# Design review: an antibody Fv against flagellar protein FliT

The target is FliT from a Gammaproteobacteria bacterium: MSSDRTRQLVEIIGLSKDMLTKARDHEWQRVAELEVARKTLVMRCFQLPTEEQDVAEVAAAIKEILRLNHDVSEIGRQHQDALVKEIRTGNIGRTASAAYLNCAP

The starting Fv: VH: EVQLVESGGGLMRPGGSLKLSCAASGFTFSDYWMSWVRQTPEKRLEWVAYIYKGGSSTYYADTEKGRFTISRDNAKNTLYLQLSSLKIEDTAMYYCVRGKPGSTILAYWGQGTSVTVSS VL: DIKMTQSPSSMYASLGERVTFTCKASQDITVAVSWFQQRPGKSPKTLIYRAFNLHDGVPSRFSGSGSGQDYSLTISSLEYEDMGVYFCLQYSREPLTFGGGTKLELK

Here is the predicted structure of the unmutated complex.
Amino acid sequence: MSSDRTRQLVEIIGLSKDMLTKARDHEWQRVAELEVARKTLVMRCFQLPTEEQDVAEVAAAIKEILRLNHDVSEIGRQHQDALVKEIRTGNIGRTASAAYLNCAP
Amino acid sequence: EVQLVESGGGLMRPGGSLKLSCAASGFTFSDYWMSWVRQTPEKRLEWVAYIYKGGSSTYYADTEKGRFTISRDNAKNTLYLQLSSLKIEDTAMYYCVRGKPGSTILAYWGQGTSVTVSS
Amino acid sequence: DIKMTQSPSSMYASLGERVTFTCKASQDITVAVSWFQQRPGKSPKTLIYRAFNLHDGVPSRFSGSGSGQDYSLTISSLEYEDMGVYFCLQYSREPLTFGGGTKLELK
Repeated sequence: MSSDRTRQLVEIIGLSKDMLTKARDHEWQRVAELEVARKTLVMRCFQLPTEEQDVAEVAAAIKEILRLNHDVSEIGRQHQDALVKEIRTGNIGRTASAAYLNCAP
Repeated sequence: EVQLVESGGGLMRPGGSLKLSCAASGFTFSDYWMSWVRQTPEKRLEWVAYIYKGGSSTYYADTEKGRFTISRDNAKNTLYLQLSSLKIEDTAMYYCVRGKPGSTILAYWGQGTSVTVSS
Repeated sequence: DIKMTQSPSSMYASLGERVTFTCKASQDITVAVSWFQQRPGKSPKTLIYRAFNLHDGVPSRFSGSGSGQDYSLTISSLEYEDMGVYFCLQYSREPLTFGGGTKLELK
């Protein structure tokens, strides 16, 4: 593999691992910033076609990146579900409070 | 404990050659990317070279223009820098630097070895 | 080559003060920035990598921030052992390039 691509793949995986760590810590603004940086590096890394000798290493790196993306997305889905549940509980409380106030003479 | 001990520095004339060594201990040397970084008398830091953990890939700063060769001997836990065609501007403290695990990110620094090039 | 510009070149601060170092890259470095501390007479020591992450053993009073071309290192409450020179490094593109450093002195 060309030395540039090896270093770039290492950094792309490093960014992906950082995104997972930040997602676990609920630092979602940081996850978004890391994702932007990773997108730029991925575009740079794959500007040129993958040489046949590099296909296996590139495929392994892509597999690892996709696995990390899935983990980040799952944490995000779980956080979203928790927020929706909190909103619904709060909405029920407001609806009950409004009904109570409307019935009070 | 990570330890990096550089040696082989000295006083040289322009055009000379010198081989720097870095003895590594306290970690599995063959698992890490290694780098050389130098600090000039003006205290500027300059990256010199990287080498991949297996030794198969090397990267160099353009300013050395093929005069320097980074290498490693994983059986001896030693990193090397061969300096050739030395110039006065190569005068610096040369540091051996270990990367973070699985990464090219500079993490642990040695004490340095001094190279002085003067006529 | 990517130029890294550190400012200010020198600063004075009191113990307990919040101190911020800045580093500007000549192009987008995609958070590929590290910060180093060099105490008088010592080798550089890694503080921060990938813009935000503390290196092992670095006190939590240190933090990093930034994106694109603009990055900062902050000491939340200055301690006397923090005196020294602070360098940034980009590793987005070869050649890897350091900033010129910012010297921190106590008042």

Residues are numbered sequentially along each chain, without an antibody numbering scheme. All structures and binding effects here are computed, and none is measured.

The site is a helical surface of FliT. The heavy chain covers target S3, T6 and R7. The light chain also reaches R7, then extends over the target's acidic E11 and D18 and a stretch from R30 to R44. Each design modifies the running best, initially the starting Fv.

## The CDR3 loops at target R7 and R44

Design 1 makes the light-chain replacements Y91→Q/S92→K. Both original residues hydrogen-bond to target R7 through their backbones, and S92 also bonds to target R44. Predicted binding seems far weaker than for the running best, and no reliable pose emerges. A lysine near two target arginines may be repelled, but the lost tyrosine ring could matter as much.

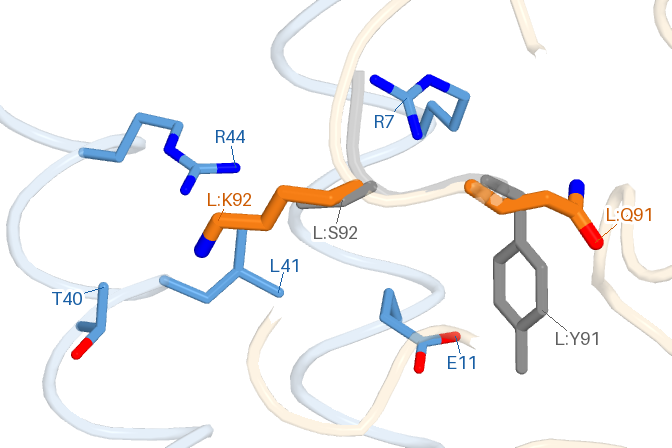
Light-chain Y91→Q/S92→K is overlaid on the earlier pose near target R7, E11 and R44, with old side chains gray, new ones orange and target residues blue. Throughout, dashed lines are the polar contacts of just the one model drawn; only those that persist from model to model count as bonds in the text.

Design 2 makes heavy-chain T104→S, at a residue that only grazes target R7. In this binder, the replacement is not expected to alter binding appreciably. Serine grazes R7 too, while heavy-chain Y52 gains contact with target T6 and light-chain N53 loses its hydrogen bond to target K22. The threonine methyl group appears to contribute little here.

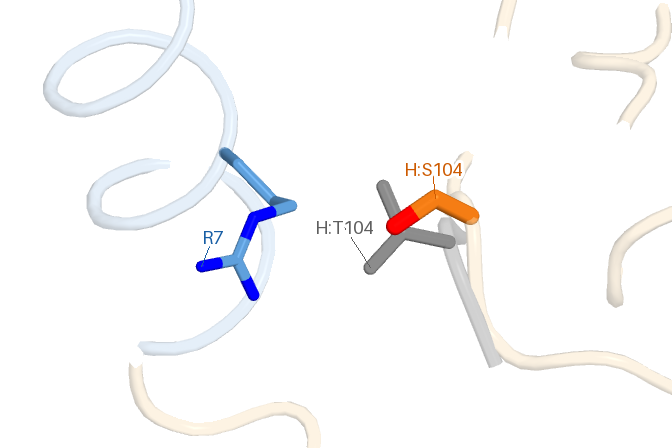
Heavy-chain T104→S is shown beside target R7.

Design 3 makes light-chain R93→S. The arginine lies against target R44, bringing two positive charges together. The modelled interface becomes neither stronger nor weaker. Serine leaves R44 and only brushes target R7. The backbone of light-chain D28 gains a hydrogen bond to R44, and heavy-chain W33 loses contact with target T6. Relief from repulsion may be offset by the lost packing.

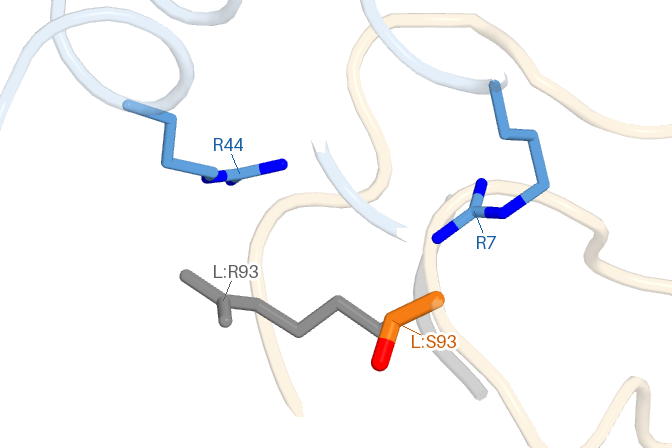
Light-chain R93→S is shown with target R7 and R44.

## Aromatic contacts at target T6 and R30

Design 4 makes heavy-chain W33→Y, changing the ring that rests on target T6. Judged against the running best, it confers greatly diminished predicted binding. No dependable pose is available to show new contacts. Tyrosine is smaller and carries a polar hydroxyl, so it may fail to reproduce the indole's packing against the target or within the antibody.

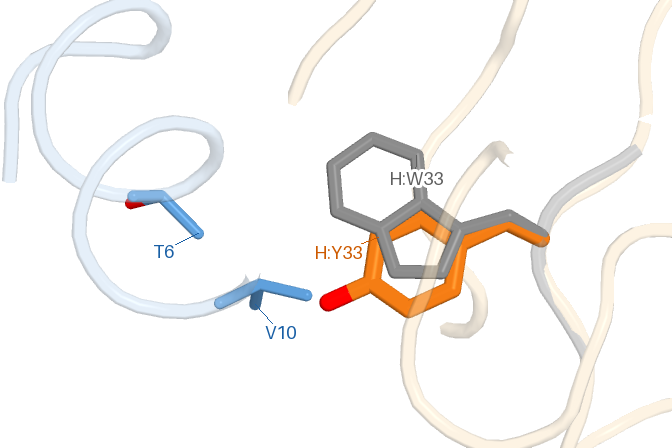
Heavy-chain W33→Y is overlaid on the earlier pose beside target T6 and V10.

Design 5 makes light-chain F52→R, where phenylalanine lies against target R30 and L34. Applied to the running best, it is predicted to disfavor binding strongly, and the Fv's placement becomes uncertain. A charged side chain probably substitutes poorly for a ring that can pack against both leucine and the hydrocarbon stem of arginine.

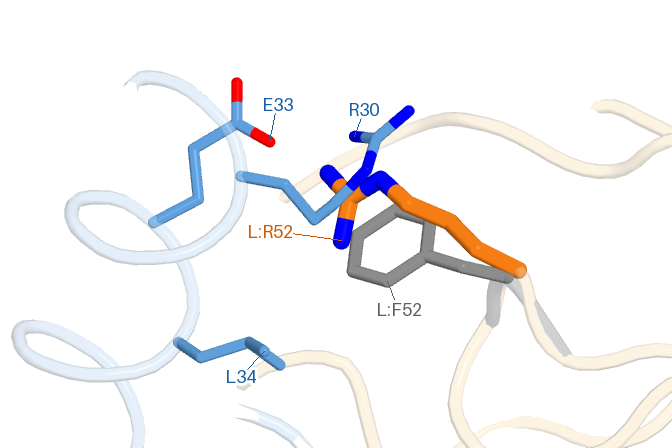
Light-chain F52→R is overlaid on the earlier pose near target R30, E33 and L34.

## The acidic patch at target E11 and D18

Design 6 combines heavy-chain G102→E/light-chain R50→K. The glycine scarcely reaches target V10, whereas the arginine forms salt bridges with target E11 and D18 and lies along G14, L15 and D18. Computed binding seems far weaker than for the running best, with no trustworthy pose. Lysine keeps the charge but lacks arginine's broad hydrogen-bonding group, and glutamate adds bulk and negative charge near an acidic surface. Either could be responsible.

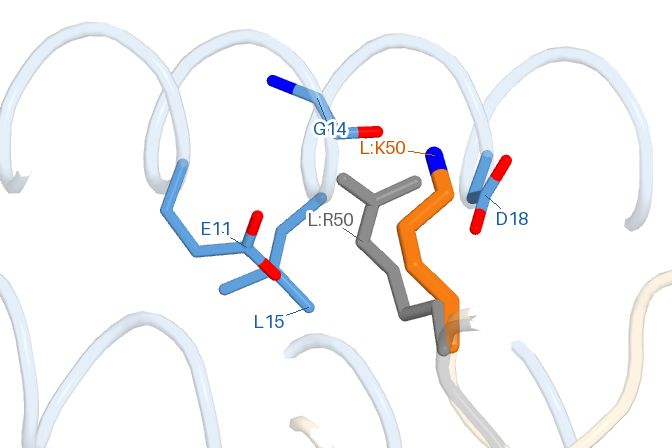
Light-chain R50→K is overlaid on the earlier pose with target E11, G14, L15 and D18.

Design 7 makes light-chain R50→M alone, at the same arginine bridging target E11 and D18. In this binder, it is predicted to reduce binding sharply, and no convincing complex forms in the model. Methionine offers a long side chain but no salt bridge, which suggests that packing alone is insufficient at this position.

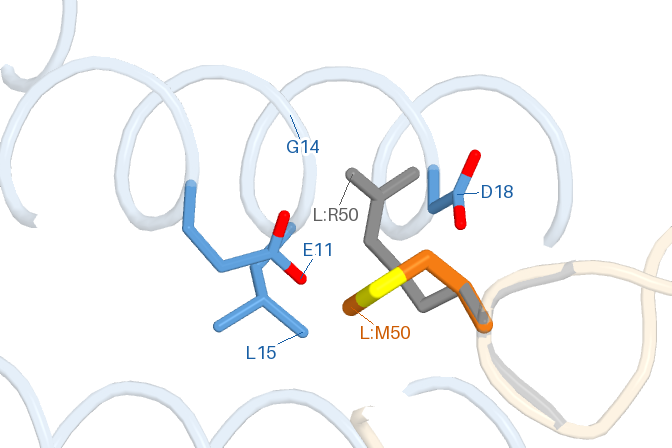
Light-chain R50→M is overlaid on the earlier pose with target E11, G14, L15 and D18.

## CDR-L3 beside target R44

Design 8 makes light-chain R93→F, again replacing the arginine that presses against target R44. The interface is expected to become stronger, and this design becomes the running best. Phenylalanine keeps the packing on R44 without a competing charge, which is the likely advantage. Light-chain D28 gains its backbone bond to R44 and heavy-chain W33 loses target T6, but both shifts also occur with serine, so they probably do not explain the gain.

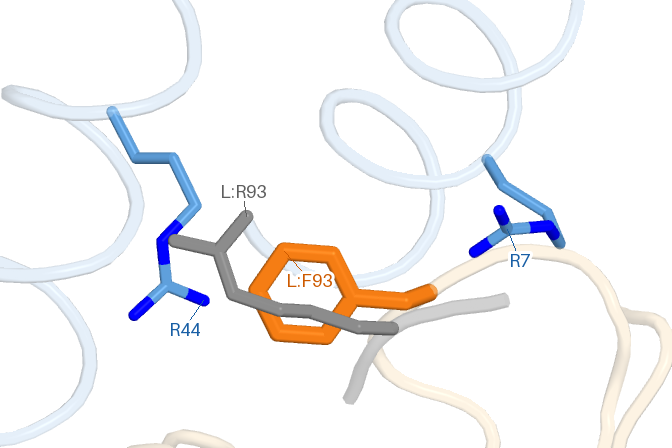
Light-chain R93→F is shown with target R7 and R44.

## CDR-H1, CDR-H2 and CDR-L2

Design 9 makes heavy-chain Y32→H, at a residue with no persistent target contact. Judged against the running best, it confers essentially no change in predicted binding. Histidine makes no lasting contact either, although heavy-chain T104 now packs against target R7. The position appears to lie outside the working interface.

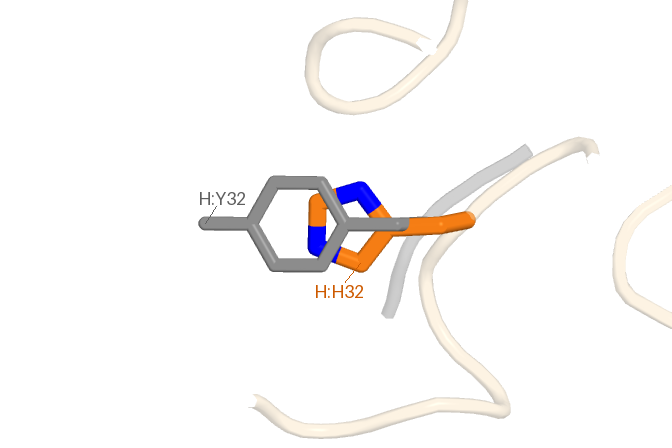
Heavy-chain Y32→H is shown with no target residue close enough to draw.

Design 10 makes heavy-chain Y52→F, at another tyrosine that does not consistently reach the target. Applied to the running best, it is computed to be about binding-neutral. Phenylalanine settles against target S3 and T6, and heavy-chain W33 regains T6. These added contacts bring no evident benefit, perhaps because they sit at the edge of the site.

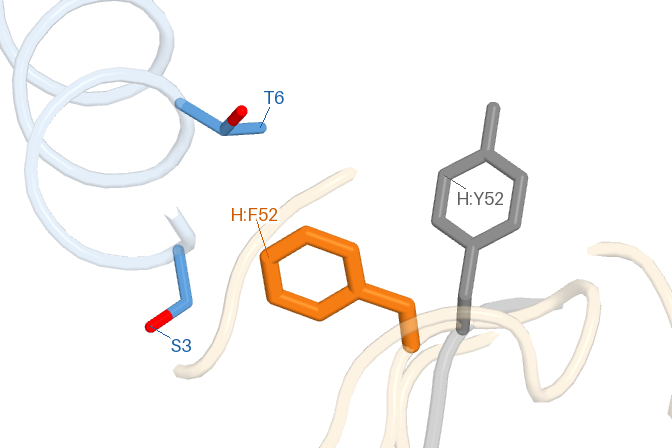
Heavy-chain Y52→F is shown beside target S3 and T6.

Design 11 makes light-chain F52→E, replacing the ring against target R30 and L34. Predicted binding seems far weaker than for the running best, and the pose is unresolved. Glutamate could in principle pair with R30, yet it fares poorly, as arginine does. Since both charges are disfavored, the loss of nonpolar packing is the likelier explanation.

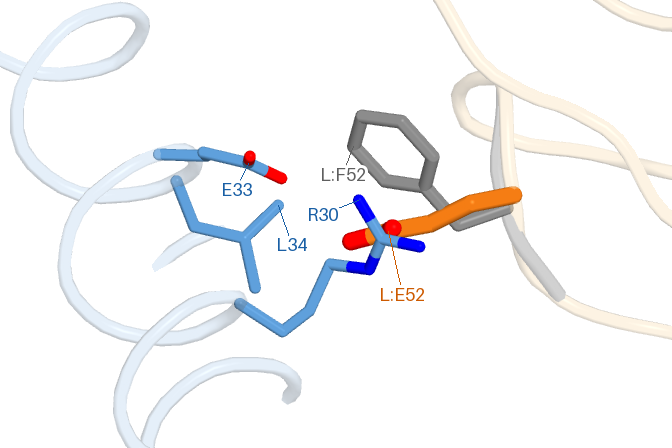
Light-chain F52→E is overlaid on the earlier pose near target R30, E33 and L34.

Design 12 makes heavy-chain Y50→L, where tyrosine leans on target R7. In this binder, the replacement boosts predicted binding, and it joins light-chain R93→F in the running best. Leucine packs against the same arginine, so the contacts do not explain the gain. A smaller aliphatic side chain may simply fit more comfortably there.

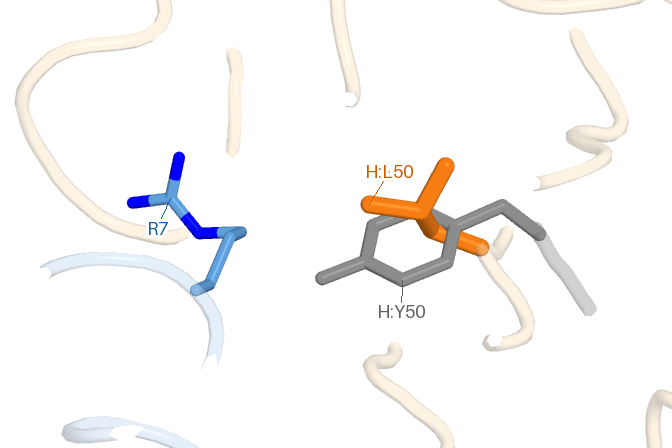
Heavy-chain Y50→L is shown beside target R7.

## CDR-L1 and the CDR3 loops

Design 13 makes light-chain T30→L, at a threonine touching target A37 and T40. The modelled interface becomes neither stronger nor weaker. Leucine contacts target T40 and L41, and the backbone of light-chain S92 gains a hydrogen bond to target R44, but light-chain V31 loses A37. The larger side chain seems mainly to redistribute the packing.

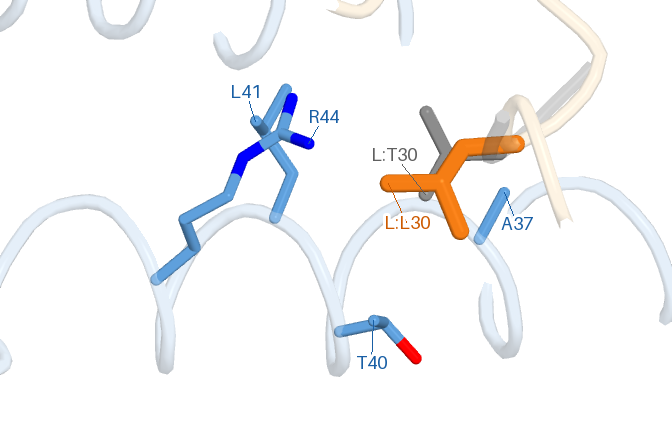
Light-chain T30→L is shown with target A37, T40, L41 and R44.

Design 14 makes light-chain F93→Y, adding a hydroxyl to the ring against target R44. Judged against the running best, it confers no clear change in computed binding, so phenylalanine stays. Tyrosine keeps the packing and hydrogen-bonds to R44, and the light-chain S92 backbone also gains a bond there. These bonds may only repay the cost of displacing water.

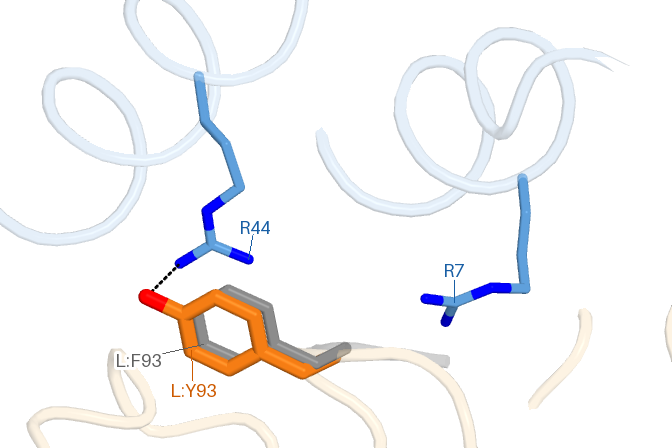
Light-chain F93→Y is shown with target R7 and R44.

Design 15 makes light-chain V31→L/A32→L. The valine rests on target A37, and the alanine only just reaches target E11. Applied to the running best, the pair is predicted to favor binding, and both replacements are carried forward. Light-chain L31 covers target L34 and A37, while L32 meets target E11 and L15.

Nearby contacts rearrange. Heavy-chain T104 gains a hydrogen bond to target E11, and light-chain R50 exchanges its E11 salt bridge for a bond to the backbone of target G14. The light-chain S92 backbone bonds to target R44, and light-chain F52 loses target L34. The leucines probably fill spare space against the helices, though neither can be credited separately.

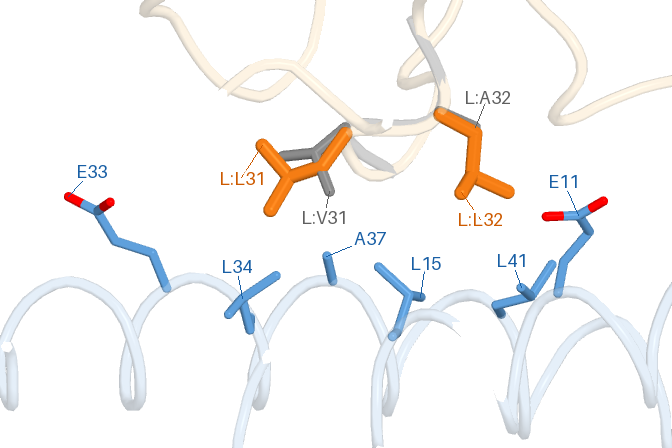
Light-chain V31→L/A32→L is shown with target E11, L15, L34 and A37.

Design 16 combines heavy-chain G102→L/light-chain F93→W. The glycine skims target V10, and the phenylalanine lies against target R44. Predicted binding seems level with the running best, which is retained. Leucine only brushes target V10 and K17, tryptophan keeps the packing on R44, and light-chain D28 loses its backbone bond to R44. The extra bulk appears to add little, although opposing effects could be cancelling.

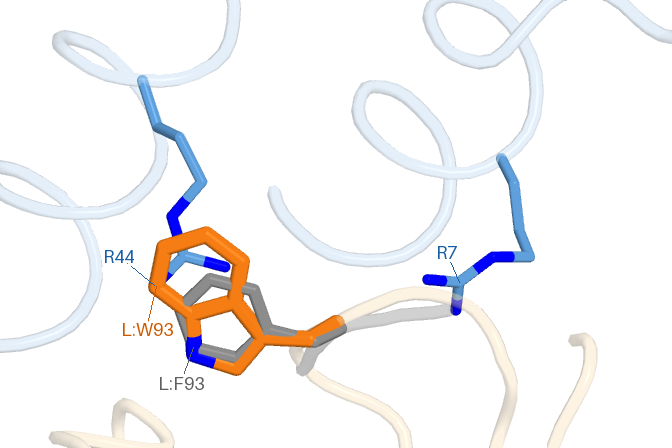
Light-chain F93→W is shown with target R7 and R44.

## The whole interface

The best design overall is design 15, which carries heavy-chain Y50→L and light-chain V31→L/A32→L/R93→F. It is predicted to bind far better than the starting Fv, with a confidently modelled interface.

Its sequence: VH: EVQLVESGGGLMRPGGSLKLSCAASGFTFSDYWMSWVRQTPEKRLEWVALIYKGGSSTYYADTEKGRFTISRDNAKNTLYLQLSSLKIEDTAMYYCVRGKPGSTILAYWGQGTSVTVSS VL: DIKMTQSPSSMYASLGERVTFTCKASQDITLLVSWFQQRPGKSPKTLIYRAFNLHDGVPSRFSGSGSGQDYSLTISSLEYEDMGVYFCLQYSFEPLTFGGGTKLELK

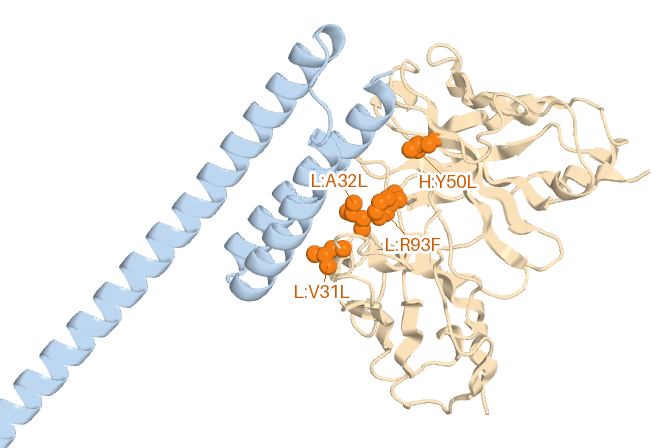
The whole final complex is shown with FliT pale blue, the Fv pale orange and side chains that differ from the start as orange spheres.

Around target T6, R7 and V10, the predictions favor keeping tryptophan at heavy-chain 33 and using leucine rather than tyrosine at heavy-chain 50, although that leucine is not among the final model's direct contacts. Target R7 is also held by heavy-chain Y59 and T104, the light-chain Y91 backbone and a salt bridge from light-chain E94.

On the light chain, the predictions favor arginine at 50 facing target D18, phenylalanine at 52 against target R30, and the leucine pair at 31 and 32 over target E11, L15, L34 and A37. At light-chain 93 they favor an uncharged aromatic ring against target R44, and phenylalanine is enough.

The replacements to avoid, according to the predictions, are tyrosine at heavy-chain 33, methionine at light-chain 50 and either charge at light-chain 52. Light-chain Y91→Q/S92→K and heavy-chain G102→E/light-chain R50→K are disfavored as pairs. Overall, the models favor well-fitted nonpolar side chains around a preserved arginine at the acidic patch.